Our target is a PglD N-terminal domain-containing protein from Colwelliaceae: MPLQPKTLAILGTEDHGKVAAEIAQQNGYEVYFFDAQYPQQKNCGHWQVVGNEQDLMEHGSSYDAIFIALSHNKIRDLKLTQFKKRGFNIATLISKDATVSPYSEIGQGVMIVANACINYGTKIGEGSIINTGANIDHGCTIDAFVHISPGVNLAAEVTVGNYCWIGIGSNLIHQINIGHTVIAGAGAVILNDVPPEVTVVGCPAHIVRRK

Our starting binder is a nanobody: EVQLVESGGGLVQPGGSLRLSCAASGRTISVNAYAWYRQAPGKGRELVAGIIENYLTDYADSVKGRFTISRDNAKNTLYLQMNSLRPEDTAVYYCAAVSSDYPPDFYELDDDISYWGQGTLVTVSS

Co-folded model of the target and the binder:
């Protein structure tokens, strides 16, 4: 029986920081923020900002786990990799209000937000975010550092490559493959495989930009 | 809607310093990145510096080591500290913001800019 709260250090106070902190608190963590604006910024919502990134690098071993709450997928990868190299424990944060199959595989550094549903056999890669109310049907593979925005629906056996950002309310039909570093605009309806490094929008979705 | 208002431009001698400010107001909660751009007479607008998620900064090669982008979140104010100024830094400097569902990459900021300020003139001359 744990007699004292476990501690979580969160890097990043913007958008996802407060969401991450709330989920962490649900899971019994006492939360401490780290941000580049420290010491000018001393609070993030109901939690304290207690240092900058360098302070966390130097003192991170005093926390039970670390979580990277940066929304930019590639920056989140960079930072998570740096902290992993230091041997810090990386938390995965799953909302108590999410429905996650016990037969799914969930990587480290993942955040699964309230009302998200992860079905049988789905794999969620390291550092990915499954945001509010997203529905991931069975047998999907979400690679590393992917952002599945609120209200996204993936039908069965969809693959989503590294660093993708699937925009709010998008719908992906079964058995399609989304290449790495794809951005899908809000409300996109994706009916075919998408090559890597493009932006798609619309219903039906079409390519509007290539990187 | 987001409004961006630049200030701090002016005349400065080569080798001098100047600090630009950009006050952001309105619906700034969805802003993922801020940037400074500049446009010299007869030239296109170019990225000078960007700050993504109020965390990661990057700079054009021509200003690295001389310019520093920063932001005060409490004041919703973006800064550009310009040191060791050269005549070729003469330009109208624009504050820019990205407000989208996703944070942009540095060298793709041009494609994602949602809001521009009106600009402030910096003249580097003897």
């Amino acid at each position: 029986m744990p007699l004292q709260p476990k501690t979580l250090a969160i890097l990043g106070t913007e958008d996802h920081g407060k969401v991450a902190a709330e989920i962490a608190q649900q899971n019994g963590y006492e939360v401490y923020f780290f941000d580049a604006q420290y010491p000018q910024q001393k609070n993030c919502g109901h939690w304290q900002v207690v240092g900058n990134e360098q302070d966390l690098m130097e003192h991170g071993s005093s926390y039970d786990a670390i979580f990277i709450a940066l929304s930019h997928n590639k920056i989140r990868d960079l930072k998570l990799t740096q902290f992993k190299k230091r041997g810090f424990n990386i938390a995965t944060l799953i909302s108590k209000d999410a429905t996650v199959s016990p037969y799914s595989e969930i990587g480290q550094g993942v955040m699964i937000v309230a009302n998200a549903c992860i079905n049988y056999g789905t794999k969620i890669g390291e550092g990915s975010i499954i945001n509010t109310g997203a529905n991931i049907d069975h047998g999907c593979t979400i690679d590393a550092f992917v952002h599945i925005s609120p209200g996204v629906n993936l039908a069965a056996e969809v693959t989503v490559g590294n660093y993708c950002w699937i925009g709010i309310g998008s719908n992906l039909i079964h058995q399609i493959n989304i290449g790495h570093t794809v951005i899908a605009g809000a409300g996109a309806v994706i009916l075919n495989d998408v090559p890597p490094e493009v932006t798609v929008v619309g219903c039906p979705a079409h390519i509007v930009r290539r990187k | 809607e987001v409004q961006l208002v630049e200030s701090g431009g002016g005349l400065v001698q080569p080798g001098g310093s100047l600090r630009l400010s950009c006050a952001a107001s309105g619906r700034t909660i969805s802003v993922n990145a801020y940037a400074w751009y500049r446009q010299a007479p007869g030239k296109g607008r170019e990225l000078v510096a960007g700050i993504i998620e109020n965390y990661l900064t990057d700079y054009a090669d021509s200003v690295k080591g001389r310019f520093t982008i920063s932001r005060d979140n409490a004041k919703n104010t973006l800064y550009l500290q310009m040191n060791s100024l050269r005549p070729e830094d003469t330009a109208v400097y624009y504050c820019a913001a990205v407000s989208s569902d996703y944070p942009p990459d540095f060298y793709e900021l041009d494609d994602d800019i949602s809001y521009w300020g009106q600009g402030t003139l910096v003249t580097v001359s003897s």

The site takes in the target's L70, S71 and H72 loop, helical residues E53, I75 and K79, hydrophobic W165 and I183, and basic R209 and K211. Numbering runs sequentially along each chain, with no antibody scheme. Every structure and binding effect here comes from computation, not measurement. We compare each binder mutant with the incumbent, the best design so far.

## P103Q

Were the binder to take on P103Q, the predicted result would be a loss of binding. This CDR3 proline rests against the target's H72 and W165, and the mutant cannot be placed reliably. A flexible, polar glutamine may neither fit those rings nor hold the loop's shape.

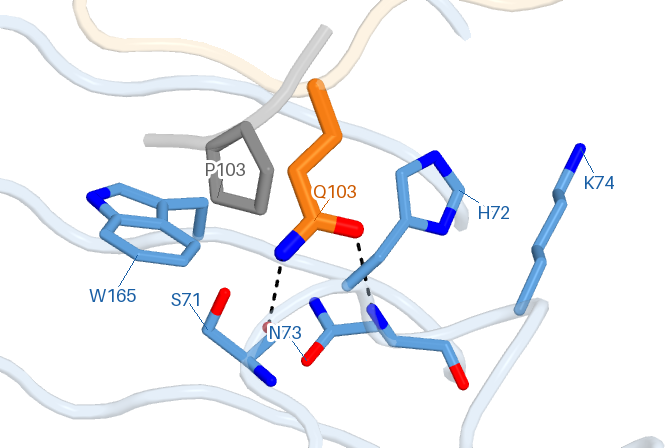
P103Q, with the old side chain gray, the new one orange, and target residues including H72 and W165 blue. Throughout, dashed lines are the polar contacts of just the one model drawn; the text goes by what most predictions agree on, which may be fewer bonds.

## D111S

Given D111S, the binder is expected to bind about as well as before. In CDR3, D111 lies against the target's R209, which serine only grazes, while binder Y55 picks up target A36. The aspartate seems dispensable here, but we keep the starting design.

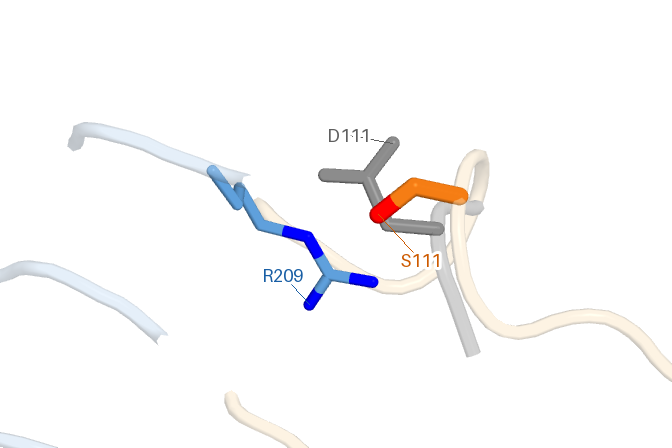
D111S beside target R209.

## D101L

D101L yields a binder expected to grip less firmly than the incumbent. This CDR3 aspartate only brushes the target's W165 and A186, and the mutant has no dependable placement, so the contacts don't explain the loss.

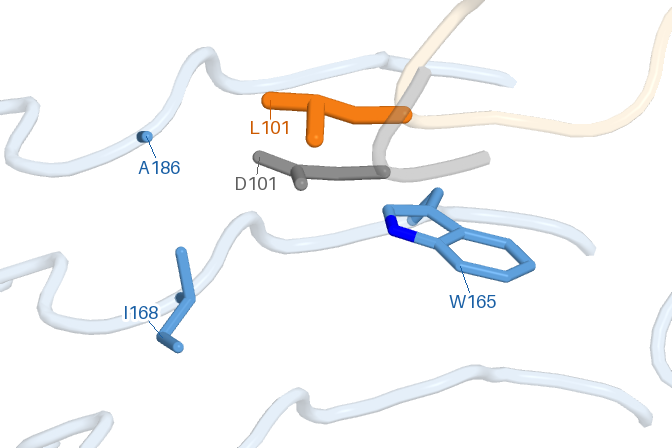
D101L with target W165, I168 and A186.

## Y102I/P103D

After Y102I/P103D, the computed affinity is lower. In the incumbent's CDR3, Y102 leans on the target's W165 and I183, and P103 on H72 and W165. How the mutant sits is uncertain. A charge against those rings may be costly, but we can't separate the mutations.

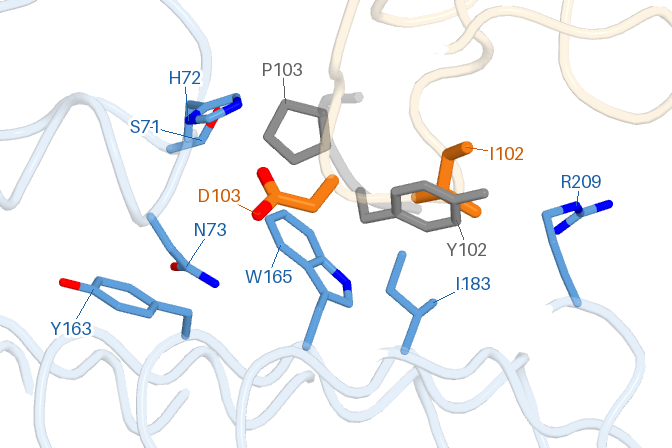
Y102I/P103D with target residues including H72, W165 and I183.

## Y107E

Were the binder to take on Y107E, we would expect an improvement in binding. Neither residue at this CDR3 position keeps a steady contact with the target, so direct contacts offer no explanation. Longer-range attraction to the target's R209 and K211 is one possibility. This mutant becomes the incumbent.

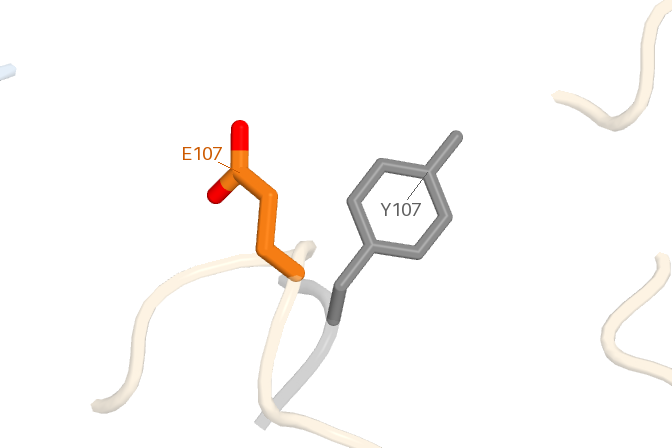
Y107E, with no target residue near enough to draw.

## P103V/D112T

If the binder is given P103V/D112T, it is predicted to bind worse. Both are in CDR3: valine keeps proline's contacts with target H72 and W165, while threonine gives up the salt bridge to R209. Elsewhere, binder E53 settles against target S71, and binder Y55 leaves target I75. Lost rigidity or lost charge could be responsible.

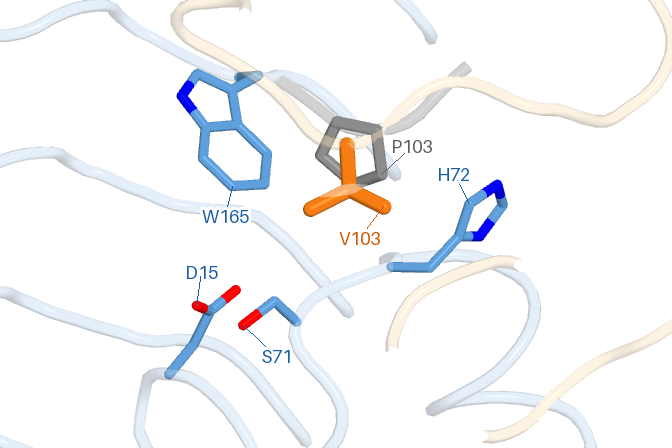
P103V with target D15, S71, H72 and W165.

## Y102G/D112N

Y102G/D112N yields a binder predicted to grip far more firmly than the incumbent. Yet both CDR3 positions give up contacts. Tyrosine lay against the target's W165 and I183, whereas glycine hardly reaches W165, and asparagine drops the salt bridge to R209.

The binder also shifts. Its P103, P104 and D105 lose interactions with target H72, while in CDR2, I52 gains H72 and E53 presses against L70 and S71. Perhaps removing the bulky ring permits a better overall fit, though neither mutation is tested alone. We carry both forward, along with Y107E.

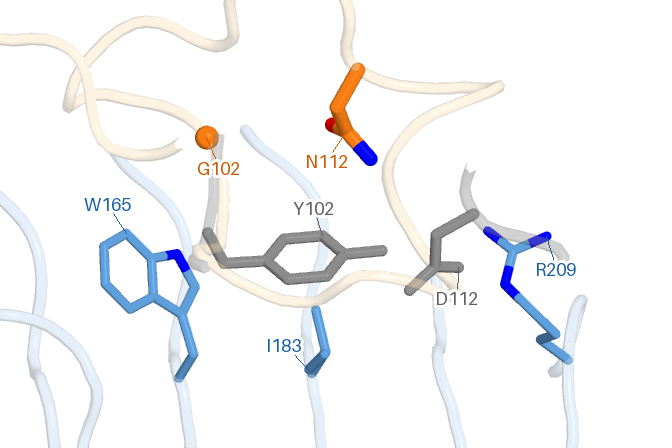
Y102G/D112N with target W165, I183 and R209.

## S30K/Y55K

After S30K/Y55K, the modelled affinity is far lower. S30, in CDR1, makes a backbone hydrogen bond with target D15. Y55, in CDR2, hydrogen-bonds to the target's E53 and nestles against L70, I75 and K79. The mutant finds no convincing arrangement. Lysine probably replaces that ring poorly, but either mutation could contribute.

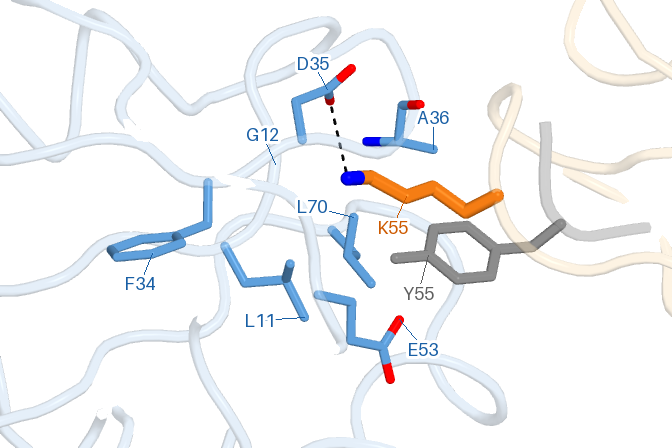
Y55K with target residues including D35, E53 and L70.

## Y55V/P103A

Were the binder to take on Y55V/P103A, the predicted result would be a large loss of binding. Y55 serves the target's L70 and I75 patch, and P103 now rests on W165 and I183. Shrinking both may loosen CDR2 and CDR3 together, although the mutant's own contacts are too uncertain to read.

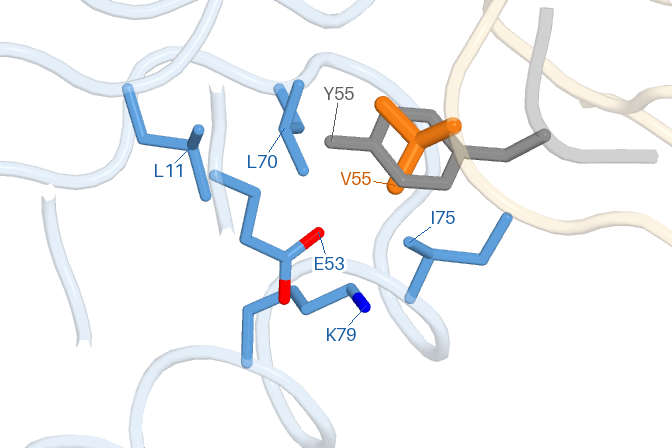
Y55V with target L11, E53, L70, I75 and K79.

## I29S/Y55V

Given I29S/Y55V, the binder is expected to bind far worse. No trustworthy complex emerges. I29, in CDR1, only skims target D15, which makes the well-connected tyrosine the obvious suspect, but the isoleucine might also support its own loop.

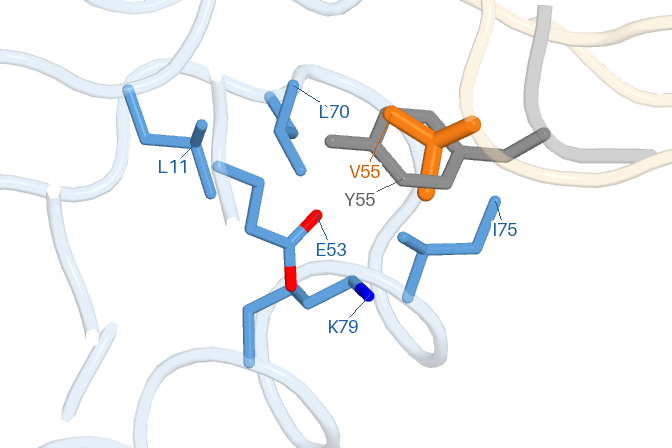
Y55V amid target residues including E53, L70 and I75.

## E53Q/S100W

E53Q/S100W yields a binder expected to grip much less firmly. The binder's E53, in CDR2, hydrogen-bonds to target S71 and to the backbone of S71 and H72. Glutamine keeps a bond to S71 and meets E14, but loses the backbone bonds, which plausibly prefer a carboxylate acceptor. In CDR3, S100 grazed target W165, and tryptophan finds no lasting partner. Binder Y55 also lets go of target E53 and I75, and binder N73 of target D35. Either mutation may drive this.

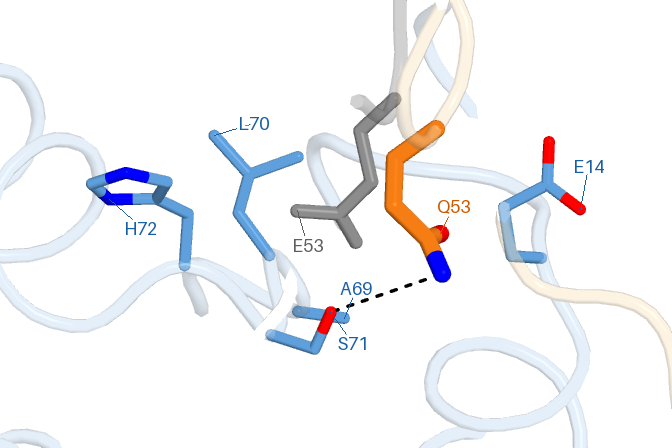
E53Q with target residues including E14, S71 and H72.

## E107D/E108D

After E107D/E108D, the predicted affinity is lower. In CDR3, position 107 goes from scarcely meeting target R209 and K211 to a backbone hydrogen bond with R209. D108 retains glutamate's contacts with I183 and T199 and its salt bridge to R209, which it now also lies against. These contacts don't explain why the shorter acids fare worse.

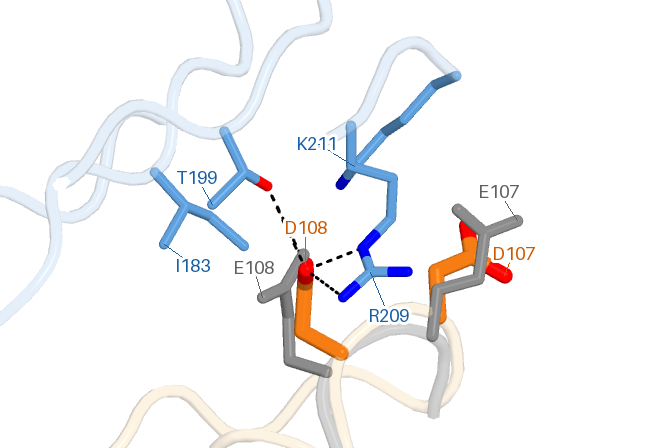
E107D/E108D with target I183, T199, R209 and K211.

## I52N/N54E

Were the binder to take on I52N/N54E, we would expect a large loss of binding. In CDR2, I52 sits against target H72, while N54 is only marginally in touch with Q37. The mutant's position is unresolved. Losing a nonpolar partner for the histidine may matter, as may the added charge.

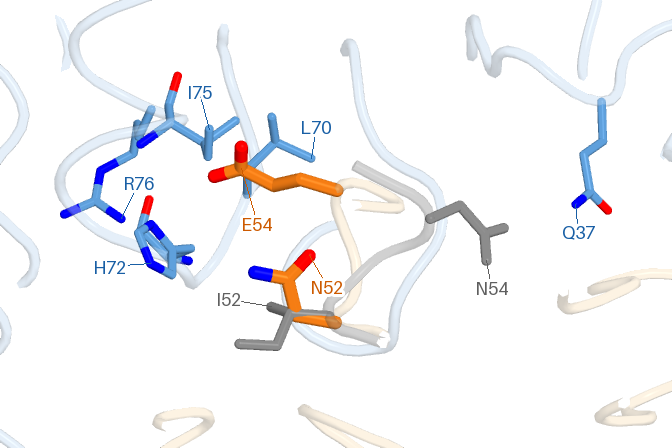
I52N/N54E laid onto the earlier design's pose, with target residues including Q37 and H72.

## N32F

If the binder is given N32F, it is predicted to bind far worse. This CDR1 asparagine hydrogen-bonds to target S71, whereas phenylalanine presses on S71 and W165. Binder Y55 loses its bond to target E53, and the binder's framework N73 loses target D35 and Q41. The ring apparently removes a useful polar contact and unsettles the wider interface.

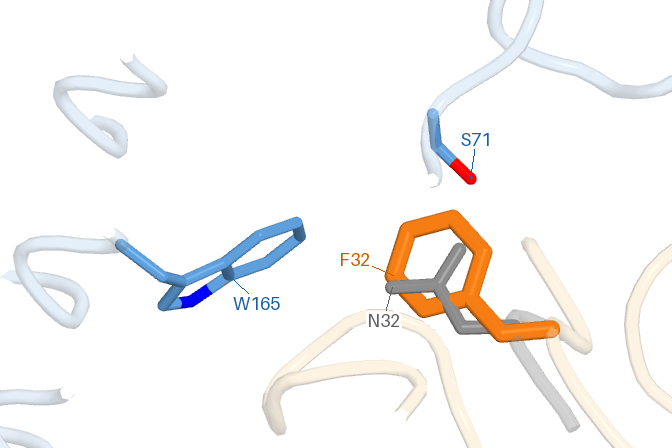
N32F with target S71 and W165.

## Y55V/D111E

Y55V/D111E yields a binder modelled to grip less firmly. Valine keeps only target I75, giving up L70, K79 and the hydrogen bond to target E53. D111 now forms a salt bridge with target R209, and glutamate preserves it, so the missing tyrosine is the likelier cause.

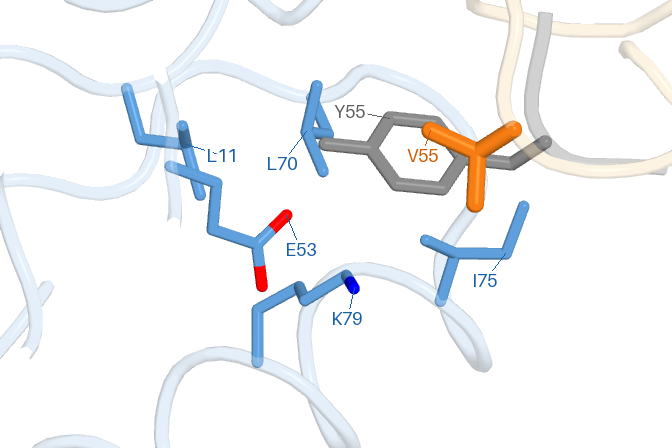
Y55V near target residues including E53, I75 and K79.

## P103A

After P103A, the computed affinity is far lower. Proline lay against the target's W165 and I183, but alanine merely brushes H72 and W165, and binder D105 loses its salt bridge to target K211. Here the mutation stands alone, and it suggests that proline supplies both a contact surface and the shape of CDR3.

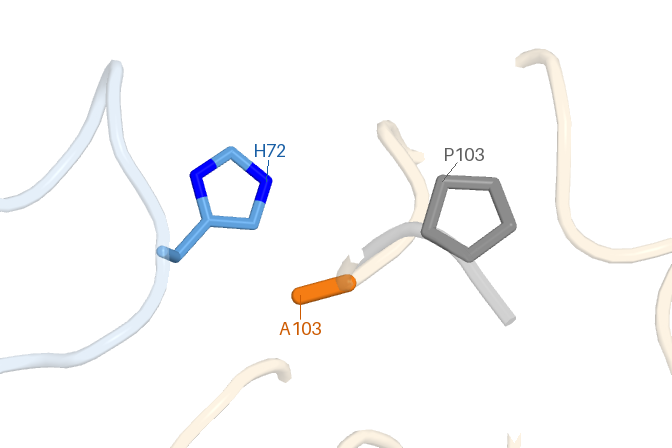
P103A with target H72, the old binder laid onto the new pose.

## Y55E/G102Y

Were the binder to take on Y55E/G102Y, the predicted result would be a large loss of binding. Glutamate at 55 forms a salt bridge with target K79, but gives up the ring's packing and brings negative charge close to the target's E53. The restored Y102, like glycine, hardly meets target W165. Repulsion and lost packing are plausible causes, though the returning bulk may also count.

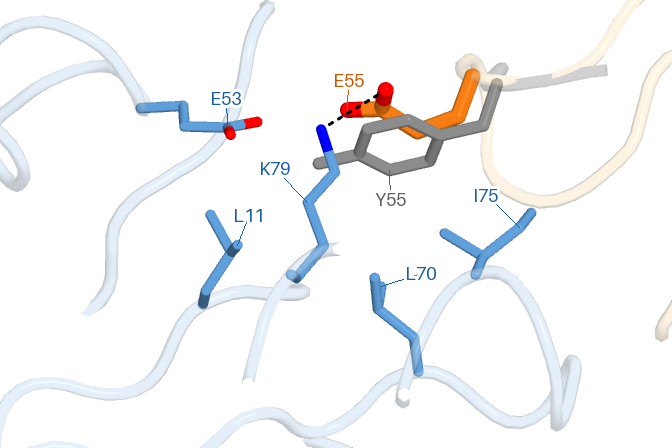
Y55E with target L11, E53, L70, I75 and K79.

## What this target wants

The best design in the series is Y102G/Y107E/D112N, predicted to bind far better than the start, with a confidently modelled interface: EVQLVESGGGLVQPGGSLRLSCAASGRTISVNAYAWYRQAPGKGRELVAGIIENYLTDYADSVKGRFTISRDNAKNTLYLQMNSLRPEDTAVYYCAAVSSDGPPDFEELDDNISYWGQGTLVTVSS

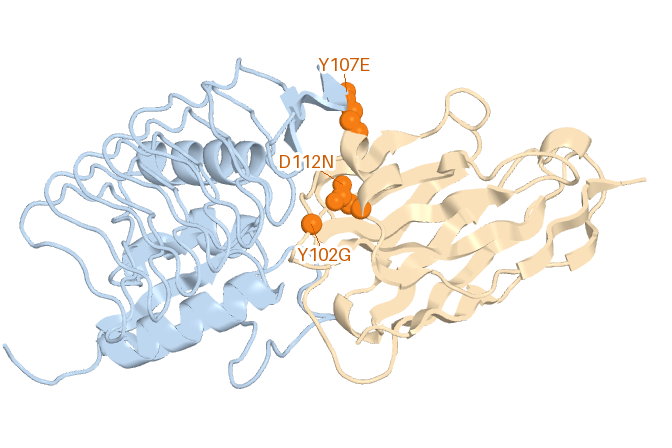
The final complex, with the target pale blue, the binder pale orange, and side chains that differ from the start as orange spheres.

Around the target's L70 to K79, the predictions favor a binder with tyrosine at 55, offering a ring for packing and a hydroxyl for target E53. They favor asparagine at 32 and glutamate at 53 for hydrogen bonds to the target's S71 loop, and nonpolar I52 against H72. Of these, only N32 is tested alone. In the model, binder S30 and L56 and framework R71 and N73 extend the interface.

In CDR3, the predictions favor proline at 103 against target W165 and I183, glutamates at 107 and 108, and acids at 105 and 111 facing target K211 and R209. They also favor glycine at 102 paired with asparagine at 112, even at the cost of local contacts.

They argue against replacing P103, putting a bulky ring at 32 or leucine at 101, and shortening both glutamates together. And every mutant that gives up Y55, whether for a small or a charged side chain, has a lower predicted affinity.